Biochemist: Which surface does the binder cover? The target is a DUF4296 domain-containing protein from Crocinitomicaceae: MPAPDNLISEAAMIPLIIDLQMLESHYQRMYSRPDVFKDALDSASNIVFEDQSVSRKQFEESYDYYASQPEVLFTIYEATLDTLNQRVSDRQQQPITQQ

The starting design is an 87-residue minibinder: NLIGQLEKIIEIAKTTAARVQIEAELAIENEDLEEEEVEELKEFVERVKEKAERVIKKAEKFLERVKNDDDFGDRIISIADSALGLN

The two are predicted to dock like this:
Amino acid sequence: MPAPDNLISEAAMIPLIIDLQMLESHYQRMYSRPDVFKDALDSASNIVFEDQSVSRKQFEESYDYYASQPEVLFTIYEATLDTLNQRVSDRQQQPITQQ
Amino acid sequence: NLIGQLEKIIEIAKTTAARVQIEAELAIENEDLEEEEVEELKEFVERVKEKAERVIKKAEKFLERVKNDDDFGDRIISIADSALGLN
Repeated sequence: MPAPDNLISEAAMIPLIIDLQMLESHYQRMYSRPDVFKDALDSASNIVFEDQSVSRKQFEESYDYYASQPEVLFTIYEATLDTLNQRVSDRQQQPITQQ
Repeated sequence: NLIGQLEKIIEIAKTTAARVQIEAELAIENEDLEEEEVEELKEFVERVKEKAERVIKKAEKFLERVKNDDDFGDRIISIADSALGLN
């Protein structure tokens, strides 16, 4: 599979994937109706893309490219899990969570 | 929900590794590959499966903690909501 014209770097894919997955988790908690959930998620994900100066099409093409390279795809997903785990570990010193 | 997102990562890893193995098996059976090419393809499949297993193990450990520790899951969601401006 050829690389897209505006390939998002592996490093930039990590926060994008994290943000999009957490956004989906957030809206799944808030909306039980499928039509409302989809509309809310689409709108919120556009904001994520805009904040990172990328388009939805650019992300989808970049993801498909990396997905065609299994070793790279797994490196990206391993990094997303490591990043999430580190963010929580940095916050574990709050008294409520340690008791 | 967060459990669903972690299960999605696990599914992607399992599905991708299975697809790679099936494609390799088909290539070995249907293409005139040299013995060295077959061995290289088998080594590639093994590397992909090892990386998939690492992702799956990390995601499963994370998932187990989310299921067994209400504060852990809430902290992840809170961190993500703050980062996304969903407060």

Structural biologist: A largely helical face. Binder helices 1 and 2 cover the target's Pro70, Phe74, Tyr77 and Leu81, beside acidic Glu71, Glu78 and Asp82. Helix 3 lies over its Met22, His26 and Val88. These structures and binding effects, however plausible, are computed rather than measured.

Biochemist: Good or bad for binding: Ile9Glu, Lys58Arg and Leu84Asp together?

Structural biologist: Very bad, by prediction. No reliable pose emerges. Arginine preserves the charge facing the target's Glu78 and Asp82, so I suspect the new acids: one replaces a hydrophobic contact with its Tyr77 and Leu81, and the other may repel its Asp19.

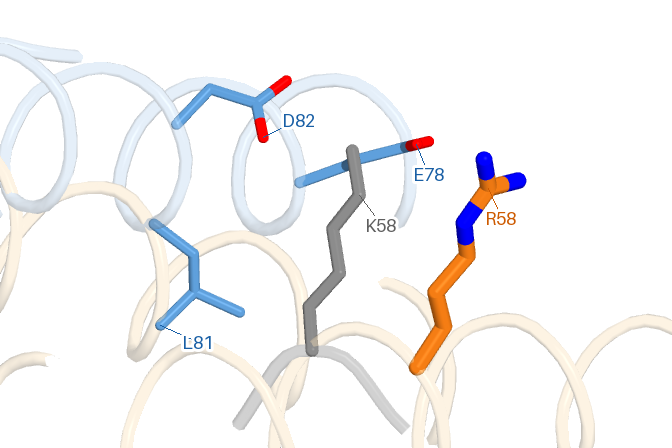
Lys58Arg, laid onto the earlier pose, near the target's Glu78, Leu81 and Asp82, with old side chains gray, new ones orange and target residues blue. Each close-up shows one of several predicted models, with close polar atoms joined by dashes; the text goes by what most predictions agree on, which may be fewer bonds.

Biochemist: Do Ala59Leu and Leu86Pro strengthen binding?

Structural biologist: No, predicted binding gets much weaker. Leucine in helix 2 still meets the target's Leu81, while proline in the tail gives up its Leu23 and His26. Crowding or a stiffened tail could be responsible.

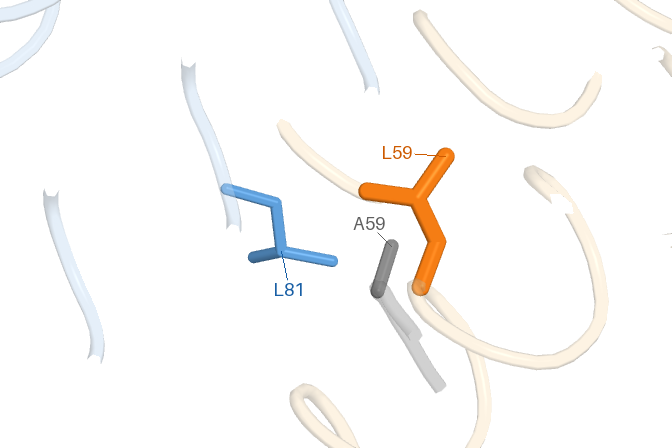
Ala59Leu beside the target's Leu81.

Biochemist: How would Ser78Asp change the interaction?

Structural biologist: It would weaken it, in the model. Neither residue makes lasting target contact from helix 3. Helix 1 loses its hold on the target's Met22, Gln21 and Glu24, but the link is unclear.

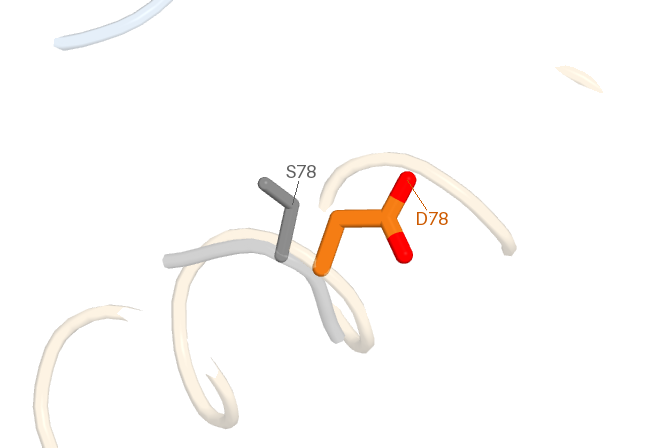
Ser78Asp, with no target residue close enough to draw.

Biochemist: Do Asn1His, Leu2Ala and Leu86Gln impair binding?

Structural biologist: Yes, predicted binding is badly impaired. The binder's N-terminus loses backbone hydrogen bonds to the target's Gln28 and Ser25, alanine falls short of its Met22, and glutamine leaves its Leu23 and His26. Loosening both ends probably adds up.

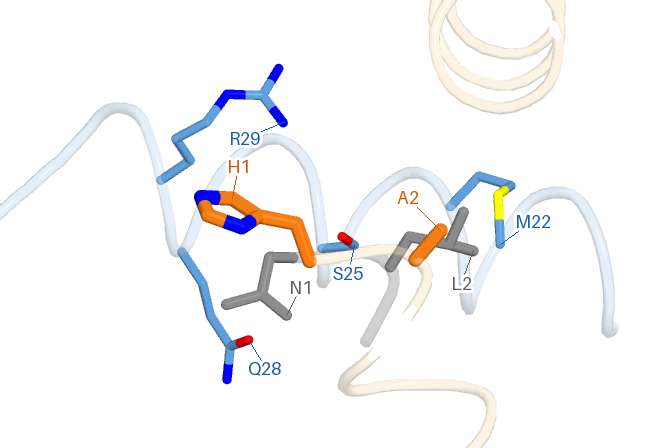
Asn1His and Leu2Ala near the target's Met22, Ser25, Gln28 and Arg29.

Biochemist: Are Gln5Phe, Arg19His and Leu86Ile likely to make the binder stickier?

Structural biologist: No, predicted binding is about unchanged. Phenylalanine in helix 1 trades the target's Glu24 for nonpolar Ile17 and keeps Gln21. The binder's Arg19 only grazed the target, and isoleucine loses the tail contacts. Gains and losses may cancel.

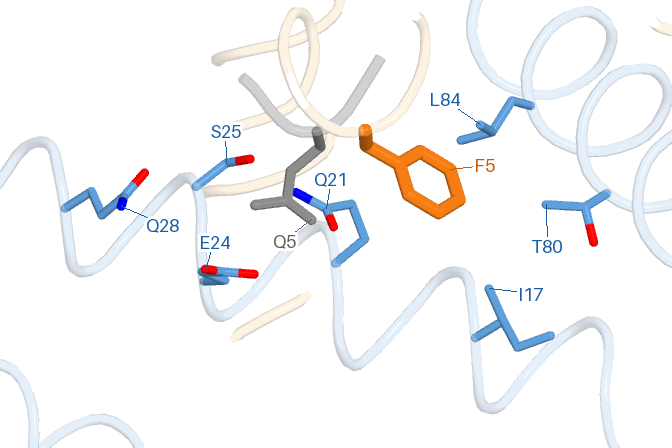
Gln5Phe near the target's Ile17, Gln21 and Glu24.

Biochemist: Good or bad: Gln5Ala with Asp81Leu?

Structural biologist: Good, by prediction, and this variant becomes the working design. Alanine retains the target's Gln21. In helix 3, leucine rests against the target's His26, replacing a hydrogen bond there and a salt bridge to Arg29, which the binder's Asp74 takes over. Covering the histidine ring may help, though neither mutation is isolated.

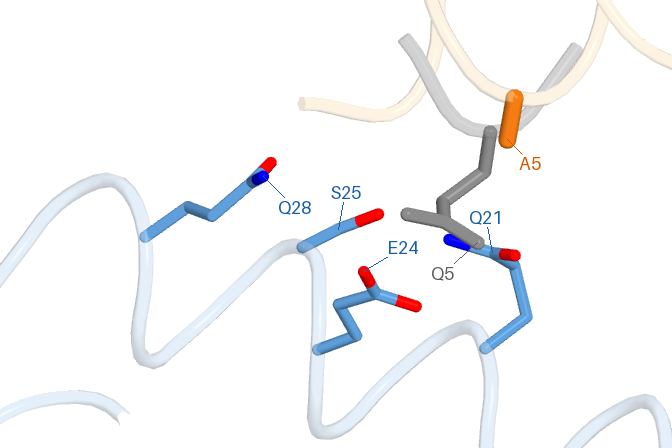
Gln5Ala near the target's Gln21 and Glu24.

Biochemist: Do Ala13Thr, Arg75Glu and Ser82Asp strengthen binding?

Structural biologist: Yes, predicted binding strengthens, and all three join the working design. Threonine keeps helix 1 on the target's Phe74. In helix 3, position 75 shifts from the target's Gln92 to Arg91, and previously idle position 82 forms a salt bridge with that arginine. Better charge matching plausibly contributes.

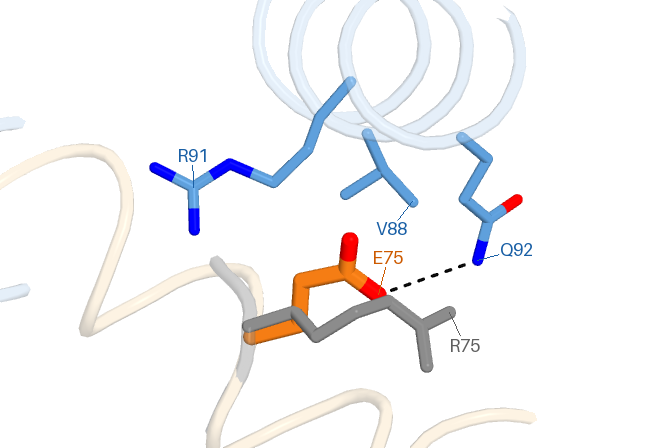
Arg75Glu near the target's Val88, Arg91 and Gln92.

Biochemist: How would Glu75Gly, Ile79Tyr and Leu84Phe change the interaction?

Structural biologist: They would weaken it greatly, the model suggests. Glycine and tyrosine only brush the target's Arg91, and the isoleucine's contacts with its Arg87 and Val88 vanish. Phenylalanine trades the target's Leu23 for Ile47 and Asp51. Helix 3 probably fits less well, and glycine may destabilize it.

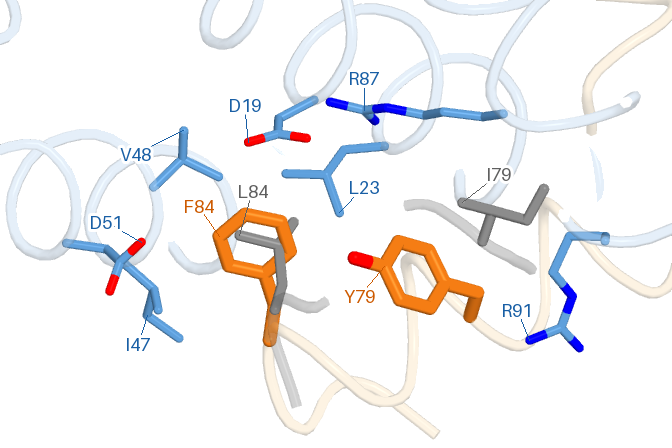
Leu84Phe and Ile79Tyr near the target's Asp19, Ile47, Asp51, Arg87 and Arg91.

Biochemist: Do Ala5Leu and Ile77Ser impair binding?

Structural biologist: Yes, severely, by prediction. Leucine meets the target's Gln21, just as alanine did. Serine abandons its Ser25 and His26, so lost nonpolar bulk in helix 3 is the likelier cause.

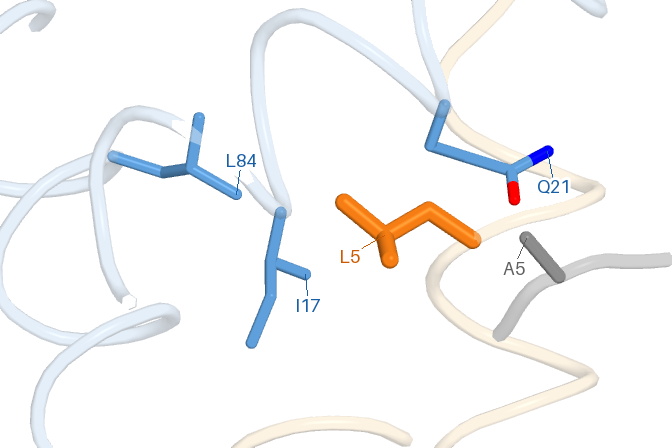
Ala5Leu near the target's Ile17, Gln21 and Leu84.

Biochemist: Is Val55Thr likely to make the binder stickier?

Structural biologist: No, it is expected to bind about the same. Similarly shaped threonine in helix 2 loses the target's Phe74, keeps Tyr77 and hydrogen-bonds to Glu78, apparently an even exchange. The working design keeps valine.

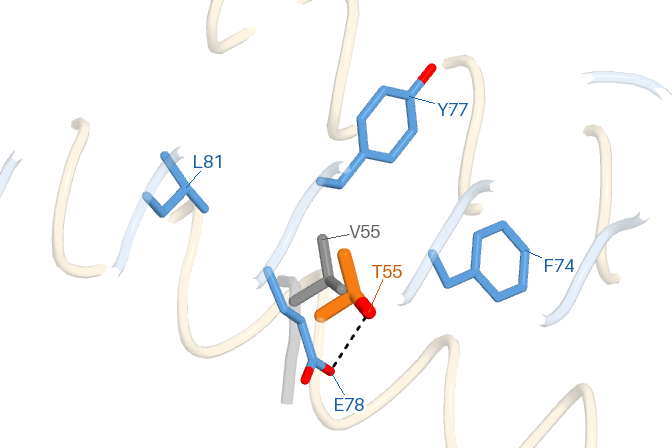
Val55Thr near the target's Phe74, Tyr77 and Glu78.

Biochemist: Good or bad: Phe72Met?

Structural biologist: Very bad, in the prediction. Both side chains touch the target's Val88, so that contact doesn't explain it. Distant contacts shift too, and perhaps the rigid ring positions helix 3 better than flexible methionine.

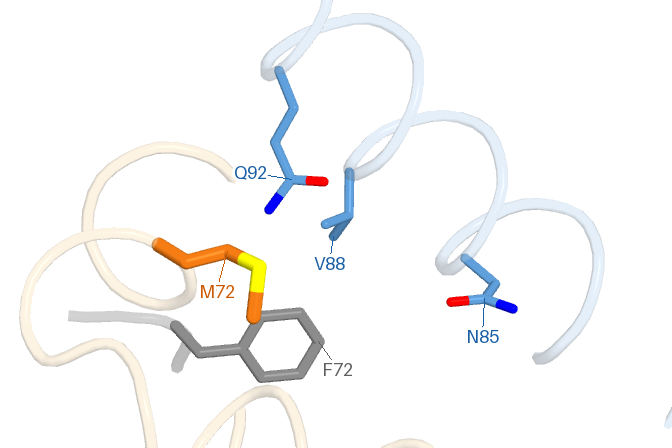
Phe72Met near the target's Asn85, Val88 and Gln92.

Biochemist: Do Arg47Tyr and Leu86Val strengthen binding?

Structural biologist: No, predicted binding gets weaker. Tyrosine cannot replace the arginine's salt bridge from helix 2 to the target's Glu71, and the binder's Lys51 loses its bridge there too. Shorter valine only skims the target's Ile47, which leucine covered. Either loss could matter.

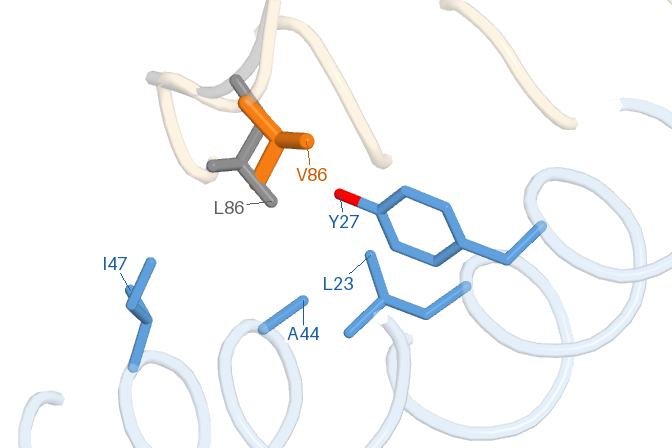
Leu86Val near the target's Leu23, Tyr27 and Ile47.

Biochemist: How would Asn1Gln change the interaction?

Structural biologist: It is predicted to weaken it. The binder's first residue swaps a backbone hydrogen bond with the target's Gln28 for bonds to Ser25 and Arg29. Those contacts offer no clear explanation.

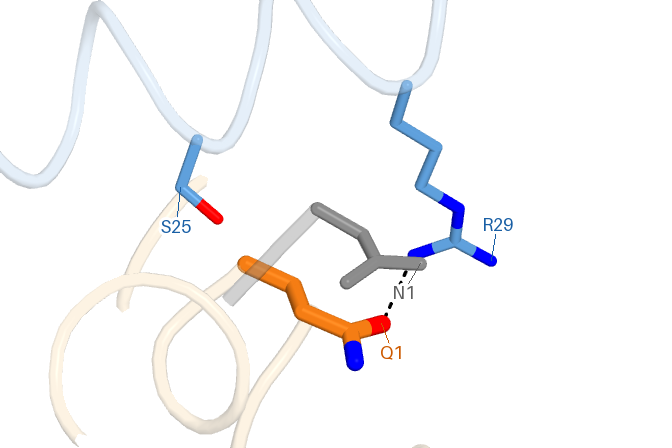
Asn1Gln near the target's Ser25 and Arg29, with the old binder laid onto the new pose.

Biochemist: Does Ala5Trp impair binding?

Structural biologist: No, it improves predicted binding and enters the working design. Alanine touched only the target's Gln21, whereas tryptophan also reaches its Thr80 and Leu84. The binder's Leu2 settles against the target's Met22 and Ser25. The broad ring seems to bridge two target helices, a reach not seen with phenylalanine or leucine.

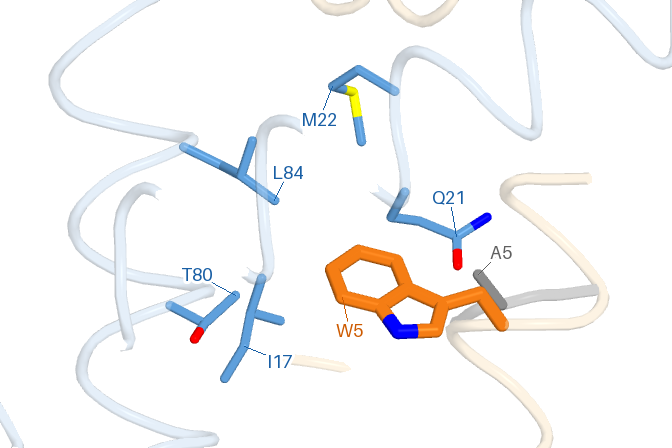
Ala5Trp near the target's Gln21, Thr80 and Leu84.

Biochemist: Are Ala52Ile, Ala59Met and Ile77Gln likely to make the binder stickier?

Structural biologist: No, it is expected to be less sticky. In helix 2, isoleucine keeps the target's Phe74, and methionine gains its Tyr77 and Leu81. Glutamine leaves its Ser25 and His26 to hydrogen-bond with the Met22 backbone. The binder's Trp5 loses the target's Thr80, so the added bulk may nudge helix 1 aside.

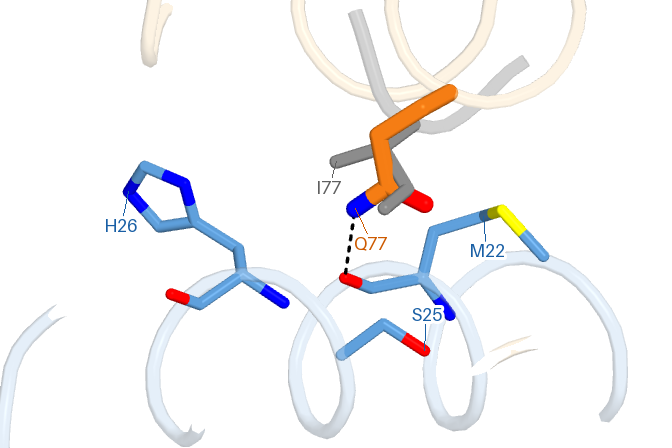
Ile77Gln near the target's Met22, Ser25 and His26.

Biochemist: Good or bad: Ile9Val?

Structural biologist: Neither, by prediction. Valine still reaches the target's Tyr77 from helix 1, so the extra carbon seems dispensable. The working design keeps isoleucine.

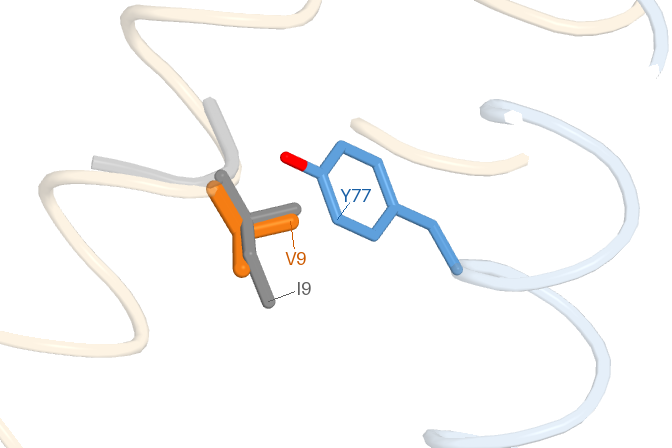
Ile9Val beside the target's Tyr77.

Biochemist: Do Ile9Met, Phe62Gln and Leu84Lys strengthen binding?

Structural biologist: No, predicted binding stays about the same. Methionine keeps the target's Tyr77 and adds Leu81. Glutamine in helix 2 replaces ring contact with the target's Asn85 by a hydrogen bond. Lysine loses the target's Leu23 but forms salt bridges with Asp19 and Asp51, acids that may explain why the variant with aspartate here fared poorly.

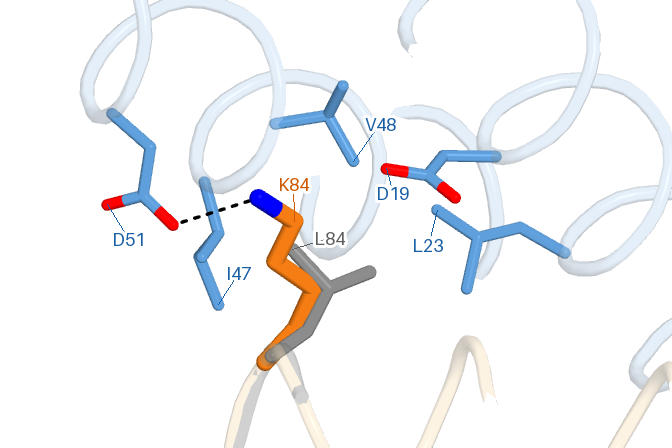
Leu84Lys near the target's Asp19, Leu23, Val48 and Asp51.

Biochemist: Which design is best overall?

Structural biologist: The one carrying Gln5Trp, Ala13Thr, Arg75Glu, Asp81Leu and Ser82Asp, predicted to bind far better than the start, with a confidently modelled interface: NLIGWLEKIIEITKTTAARVQIEAELAIENEDLEEEEVEELKEFVERVKEKAERVIKKAEKFLERVKNDDDFGDEIISIALDALGLN

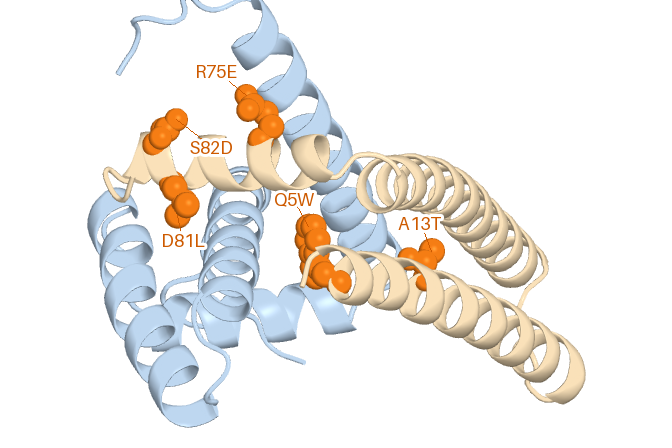
The final complex, with the target pale blue, the binder pale orange and side chains that differ from the start as orange spheres.

Biochemist: What does this target want from a binder?

Structural biologist: The predictions favor nonpolar cover with matched charges around it. On the binder, that means tryptophan at 5, phenylalanine at 72, a hydrophobic residue at 9, and compact side chains at 13, 52 and 55 around the target's Phe74. Ile77, Ile79 and Leu81 in helix 3 cover the target's His26 and Val88.

The binder's Arg47, Lys51, Arg54 and Lys58 meet the target's Glu71, Glu78 and Asp82, while acids at binder positions 74, 75 and 82 face its Arg29 and Arg91. Binder position 84 appears to accept leucine or lysine.

The predictions disfavor Phe72Met, Ser78Asp and Asn1Gln individually. Less certainly, since these come in combinations, they argue against acids at binder positions 9 and 84, polar residues at 77, extra bulk at 59 or 79, and trimming Leu2.